Designing a nanobody against a bacterial MoaD/ThiS family protein

The starting design was a nanobody that laid its CDR2 loop along a strand of its target, a bacterial MoaD/ThiS family protein, and reached a helix with all three CDRs. Everything said here about structure and binding comes from computed predictions rather than measurements.

Target sequence: MNKLQVLGRAGHTELVWEREKVEEEDPETLEVIAEAERIVNEAFARGQAVFRLDDPDGTAERIHEFDATAPLTVVVPRIAGG

Starting nanobody sequence: QVQLQESGGGLVQAGGSLRLSCAKSGRTDSLKTTGWFRQAPGKEREFVAAISRSGLATNYADSVKGRFTILRDKGMNTAYLQMNSLEPEDTAVYYCAATTVLLGTEEEYAFWGQGTQVTVSS

Backbone model:
């Protein structure tokens, strides 16, 4: 299972997908991945930090491009003033 | 076209739980997201939660995250809002809405139910 979590002041968005459904070319799965990529690229454009975690106990790694194969991708909100 | 009908509203004491249902009928094949909104007297309508058709995408307002859960039954074209730890400030008319956009902003929701009243007493 692959996941994007977007943490924000307006709420919390979560997008999830499965490799098997990508391999089946499931239309909703492909649409969710496209939306995840759009969100992450928008975050990069705004200067927001984006992190990858390969397992729940792993160290977050800052990334600079979207990877649909990552187990977890996290977009953090931009810190005002900073 | 598309019809949305909410049910499950009522009177509940603070700390209690309530489950709302939204039945969708008509030409629903183009709908991608079902959402819940609420409007308290004298306030503007506000977003509560949304879920995509497959359940792969969700969004929650900060004020309800951890207390409310949006669920769906794809086979019966029904969405649910499980509301736990209710407080008087949750008192409102709750509306089910649907859009052809994945998650979407409130302005993109084209189809709305008539609303169901939730009243949380102290």
């Amino acid at each position: 299972m692959n996941k994007l979590q977007v943490l924000g002041r307006a709420g919390h968005t979560e997008l999830v997908w499965e490799r098997e459904k990508v391999e089946e070319e499931d239309p909703e799965t492909l649409e969710v991945i496209a939306e995840a990529e759009r969100i992450v690229n928008e975050a990069f454009a705004r200067g927001q930090a984006v992190f990858r975690l390969d397992d729940p106990d792993g160290t977050a790694e800052r990334i600079h491009e979207f990877d649909a194969t990552a187990p977890l991708t996290v977009v953090v909100p931009r810190i005002a003033g900073g | 076209q598309v019809q949305l009908q909410e049910s499950g509203g009522g009177l509940v004491q603070a700390g209690g739980s309530l489950r709302l249902s939204c039945a969708k009928s008509g030409r629903t094949d183009s709908l991608k997201t079902t959402g819940w909104f609420r409007q308290a007297p004298g306030k503007e309508r506000e977003f509560v939660a949304a879920i995509s058709r497959s359940g792969l995408a969700t969004n929650y307002a900060d004020s309800v995250k951890g207390r409310f859960t949006i669920l769906r039954d794809k086979g019966m074209n029904t969405a649910y809002l499980q509301m736990n730890s209710l407080e008087p400030e949750d008192t409102a008319v709750y509306y089910c809405a649907a859009t052809t956009v994945l998650l979407g902003t409130e302005e993109e929701y084209a189809f709305w139910g008539q609303g169901t009243q939730v009243t949380v007493s102290s």

Numbering is sequential along each chain, not by an antibody scheme. The binder's L56, T58 and framework Y60 paired backbone to backbone with the target's V16, E14 and H12. Binder N59 hydrogen-bonded to target T13, and framework K65 rested against target H12. On the helix, binder S54 hydrogen-bonded to E28, K32 formed a salt bridge with E31, and L102 lay against E31, V32 and E35. The L56 side chain bridged strand and helix, touching target V16 and V32. This was the first working design, replaced only when a variant improved on it.

Given L103A in CDR3, the variant was expected to fall far short of the working design in binding the target. The leucine had only grazed target T13 and L15, yet with alanine no reliable complex emerged. Such light contacts did not explain so large a loss.

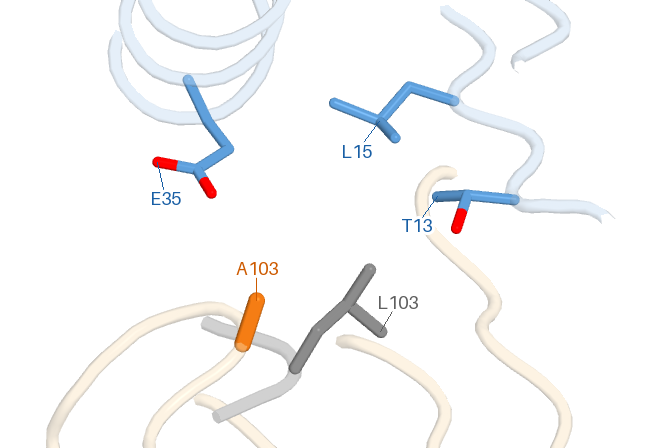
L103A near target T13, L15 and E35, with the old side chain gray, the new one orange and target residues blue. The close-ups each come from a single predicted structure, whose polar contacts are dashed; the discussion ignores those that don't recur across predictions.

For mutant L103K, predicted binding was greatly diminished, again without a dependable pose. Since both a small side chain and a long, charged one fared badly, the leucine may have supplied nonpolar bulk that supported CDR3 beside the target strand.

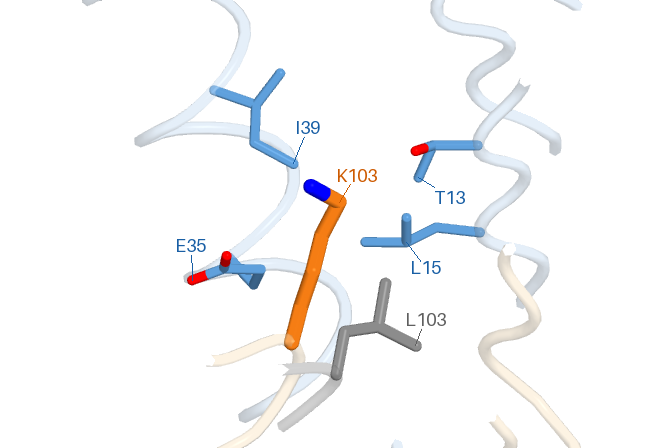
L103K with target T13, L15, E35 and I39.

Incorporating S52Y, R53G and N59L in CDR2 was predicted to reduce affinity sharply. Binder S52 and R53 had brushed target E28, while N59 had hydrogen-bonded to T13, which a leucine side chain cannot do. The variant had no settled placement, and the mutations could not be judged separately.

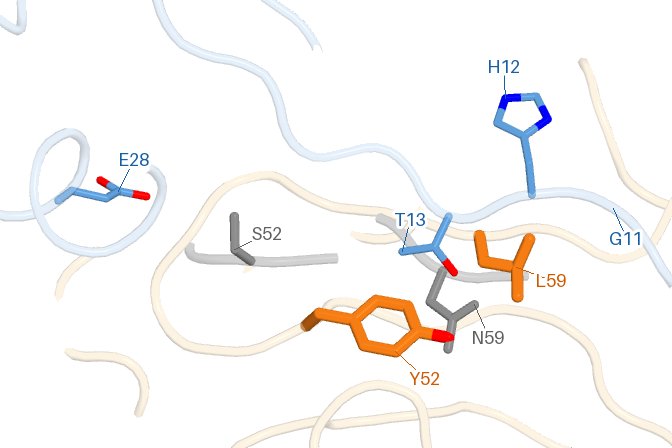
N59L and S52Y with target G11, H12, T13 and E28.

With L56K, T58D and L102V, the variant was expected to bind far less well than the working design. No convincing complex formed. Lysine brought charge to a nonpolar contact, aspartate sat by the target's acidic E14, and valine shortened the reach toward the helix. Any of these could have contributed.

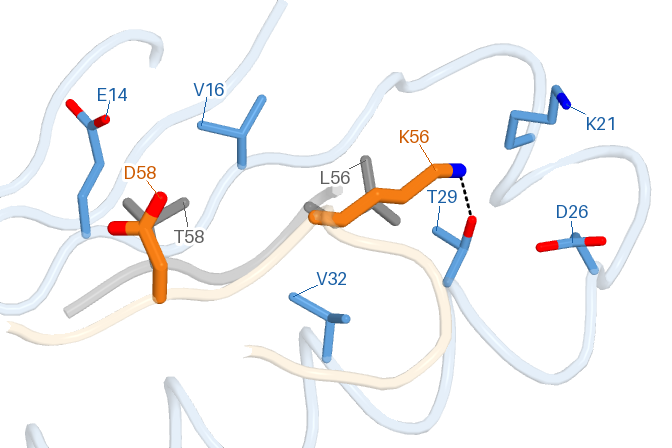
L56K and T58D with target E14, V16, K21, D26, T29 and V32.

Mutant L56W showed much weaker predicted binding and could not be placed with confidence. Leucine had fitted against target V16 and V32 while its backbone paired with the strand. The large, rigid indole probably did not suit that space.

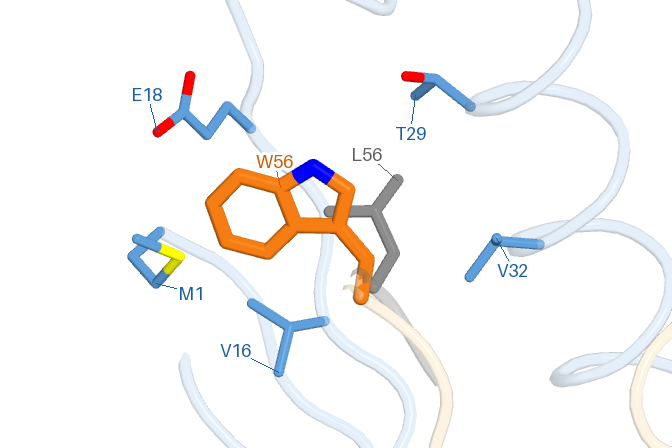
L56W with target M1, V16, E18, T29 and V32.

Introducing R53Y, L56F and T58N was predicted to lower affinity greatly, and the pose became uncertain. Binder positions 56 and 58 had both paired with the target strand. Asparagine favors strands less than threonine does, but either new aromatic ring might also have been responsible.

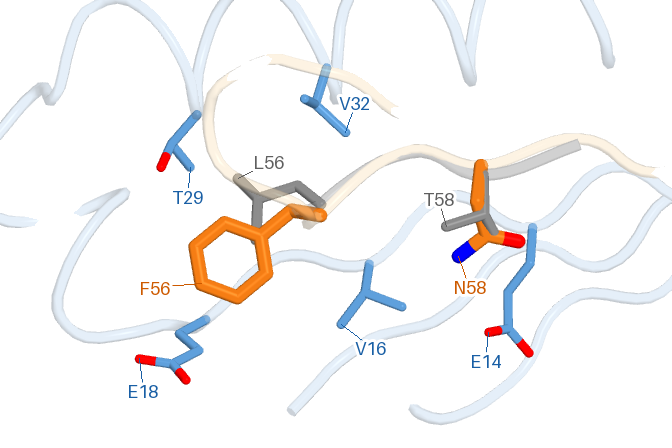
L56F and T58N with target E14, V16, E18, T29 and V32.

Given L56Y, A57L and L102S, the variant was expected to trail the working design by a wide margin. It found no reliable pose. It had altered both leucines that touched target V32 and enlarged A57, which lay just beside target E14 and L15, so crowding and lost packing were both plausible.

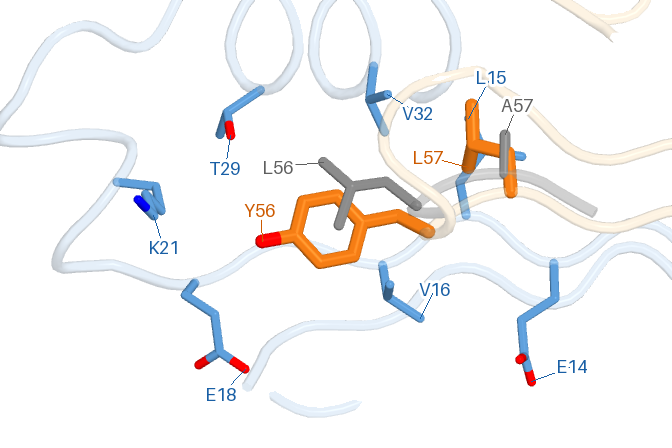
L56Y and A57L, laid onto the earlier design's pose, with target E14, L15, V16, E18, K21, T29 and V32.

For N59L alone, modelled binding fell steeply, with no trustworthy complex. Leucine is close to asparagine in size but cannot provide its hydrogen bond to target T13, suggesting that polarity mattered here. This mutation could by itself have accounted for the earlier triple mutant that contained it.

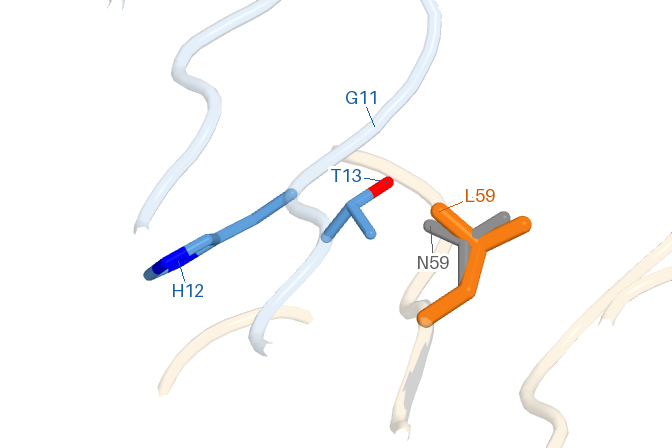
N59L with target G11, H12 and T13.

Incorporating S52R, R53H and N59Q was predicted to cut affinity severely. The light contacts with target E28 and the bond to T13 gave way to an undefined pose. Glutamine retained an amide, so keeping binder position 59 polar was not enough in this combination.

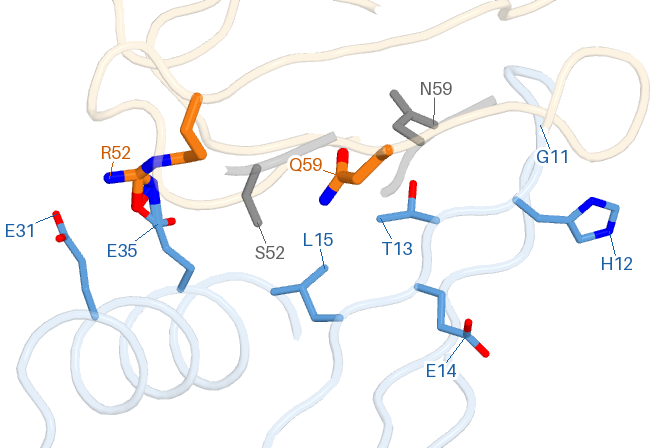
N59Q and S52R with target G11, H12, T13, E14, L15, E31 and E35.

Given N59R, the variant was expected to surpass the working design in binding the target. Arginine kept the hydrogen bond to target T13 and also packed against it. Its long chain and polar tip apparently offered surface contact without sacrificing the bond. This variant became the working design.

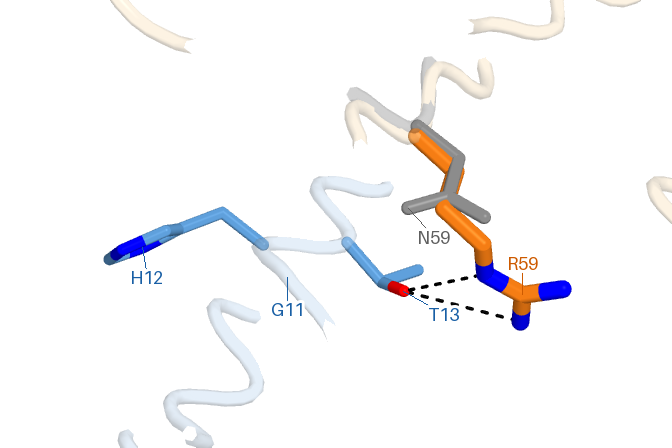
N59R with target G11, H12 and T13.

In mutant A110D, predicted binding was essentially preserved. Neither alanine nor aspartate at this CDR3 position touched the target consistently, so the new charge presumably had little to act on. The mutation was not carried forward.

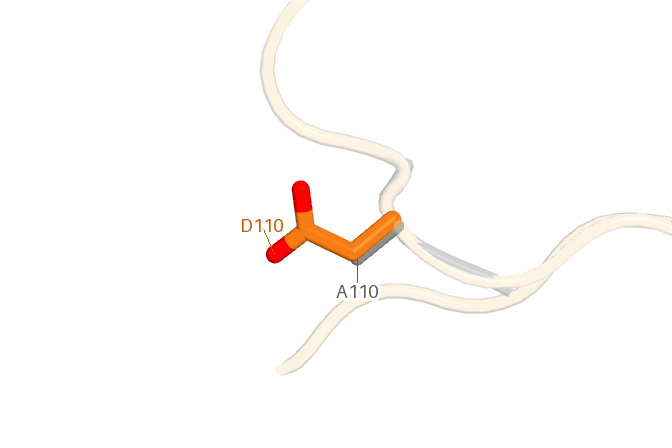
A110D, with no target residue close enough to be drawn.

Combining L56G, R59N and L102F was predicted to reduce affinity drastically, and no stable placement was found. Glycine removed the side chain that had touched target V16 and V32, asparagine undid the earlier gain at T13, and phenylalanine put a ring against the helix. Their shares of the loss were unknown.

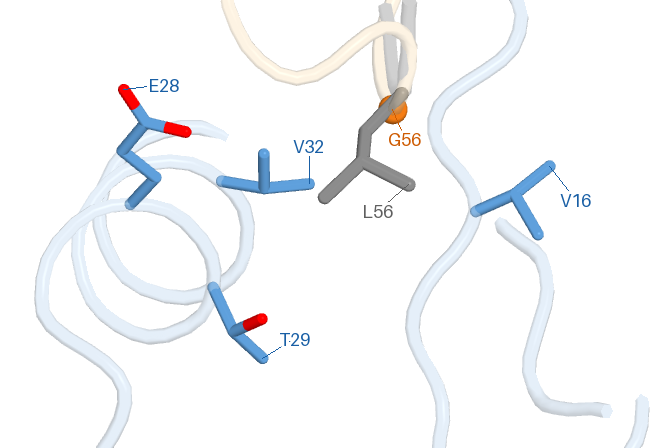
L56G with target V16, E28, T29 and V32.

With R53H, L56W and T58R, the variant was expected to fall well below the working design, a large loss in binding. The pairing with target V16 and E14 could no longer be modelled reliably. Tryptophan had already been damaging alone, so little could be learned about the other mutations.

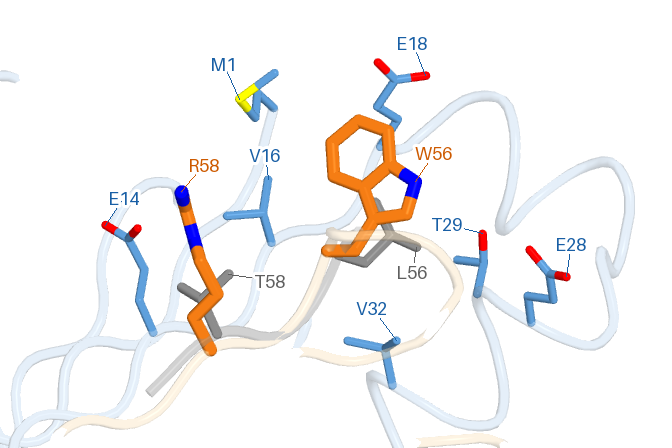
L56W and T58R with target M1, E14, V16, E18, E28, T29 and V32.

For mutant L56F, predicted binding was diminished. Phenylalanine kept the backbone bond and packing with target V16 but lost contact with V32. The flat ring seemed less able than leucine to fit strand and helix together.

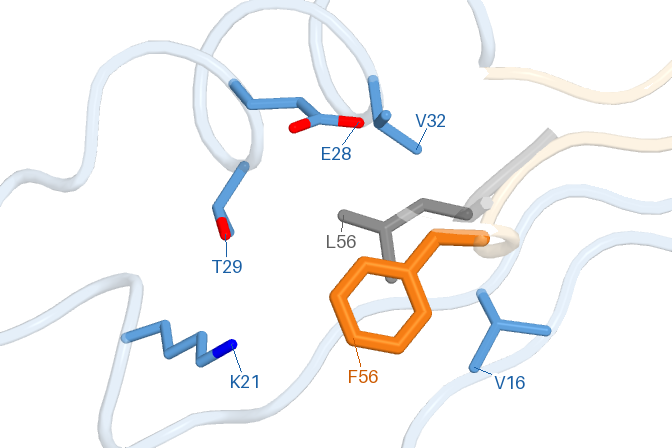
L56F with target V16, K21, E28, T29 and V32.

Incorporating L56M was predicted to boost affinity. Methionine retained the contacts with target V16 and V32 and added packing on E28 and T29. Binder S54 also recovered the hydrogen bonds to E28 seen in the starting design. A flexible, unbranched chain probably followed this surface better than the rings had. The variant became the working design.

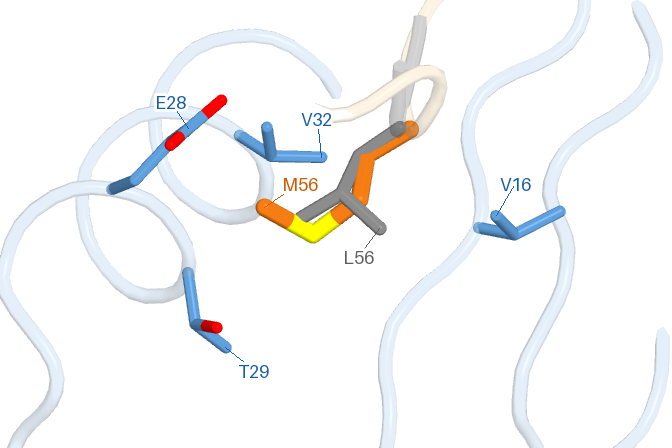
L56M with target V16, E28, T29 and V32.

Given L31I, S54G and M56L, the variant was expected to outdo the working design in binding. Binder residue 31, in CDR1, made no steady target contact before or after. G54 gave up serine's side-chain bond and packing with target E28 but kept the backbone bond, while binder S52 and the backbones of G55 and L56 gained bonds to E28. The restored leucine still paired with target V16 and packed on V16, E28 and T29, though not V32. Glycine may have let the loop close around the glutamate, but no variant isolated its effect. All three mutations entered the working design.

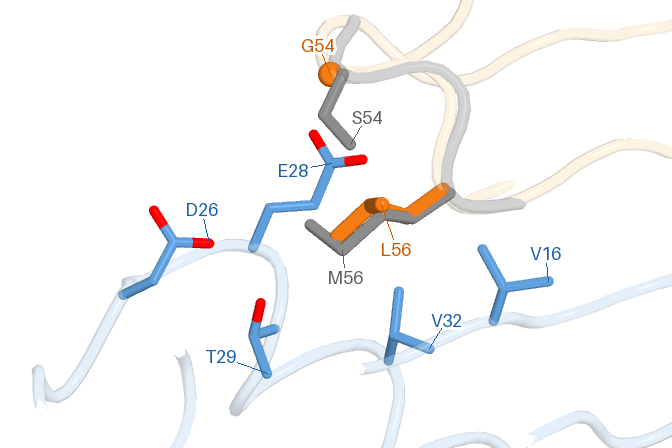
M56L and S54G with target V16, D26, E28, T29 and V32.

For the mutant with K32T, L56H and R59L, predicted binding dropped greatly and the pose was unresolved. Threonine could not form the salt bridge to target E31, histidine put a polar ring by V16, and leucine could not supply the bond to T13. The loss could not be assigned to any one of them.

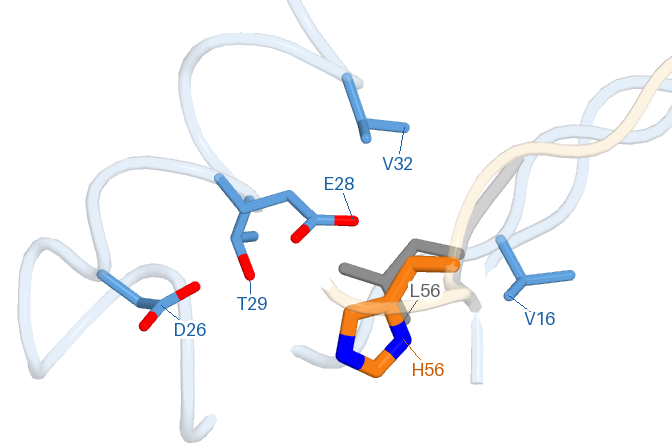
L56H with target V16, D26, E28, T29 and V32.

Introducing R53Y, G55A and T58S was predicted to weaken affinity greatly. Binder Y53 only brushed target E28, as arginine had, and S58 kept the backbone pairing with E14. However, A55 and L56 both lacked the earlier backbone bonds to E28. The turn may have needed glycine's freedom at position 55, although the accompanying mutations left this unproven.

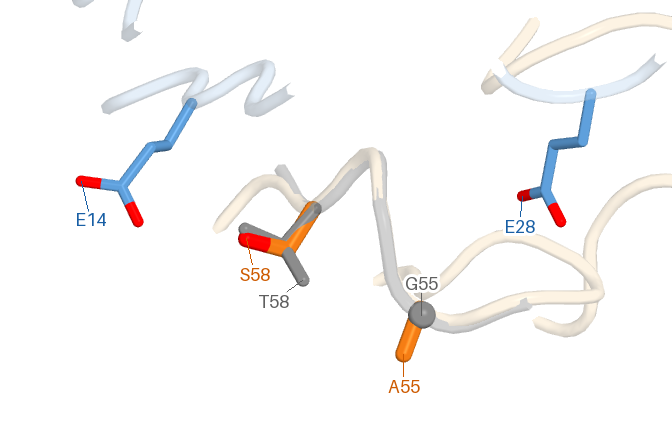
T58S and G55A with target E14 and E28.

The best design overall carried L31I, S54G and N59R, with leucine back at position 56. It was predicted to bind far better than the starting design, through a confidently modelled interface.

Final nanobody sequence: QVQLQESGGGLVQAGGSLRLSCAKSGRTDSIKTTGWFRQAPGKEREFVAAISRGGLATRYADSVKGRFTILRDKGMNTAYLQMNSLEPEDTAVYYCAATTVLLGTEEEYAFWGQGTQVTVSS

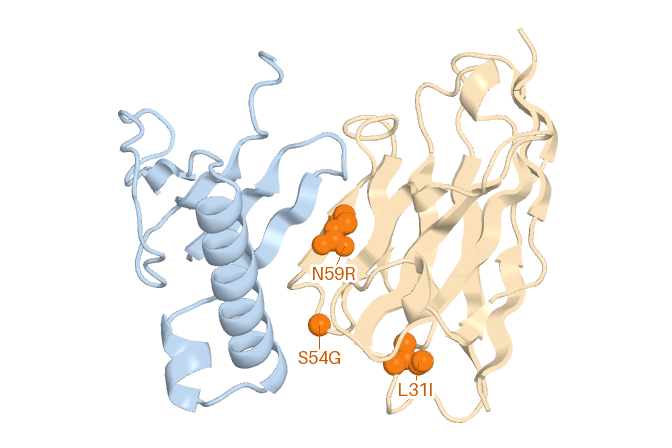
The final complex, with the target pale blue, the binder pale orange and side chains that differ from the start shown as orange spheres.

The predictions favored a binder that paired with the target's H12, E14 and V16 through the backbones of Y60, T58 and L56, with K65 resting on H12. Binder position 59 did best with arginine, which hydrogen-bonded to target T13. Position 56 needed a nonpolar, nonaromatic side chain, leucine or methionine, between strand and helix. Target E28 was best served by binder S52 and the backbone of the G54, G55 and L56 turn. The favored design also kept K32 for the salt bridge to target E31 and L102 against E31, V32 and E35, though neither was tested alone. The predictions argued against aromatic rings at binder position 56, leucine at 59, and alanine or lysine in place of L103, and more tentatively against adding a side chain at G55.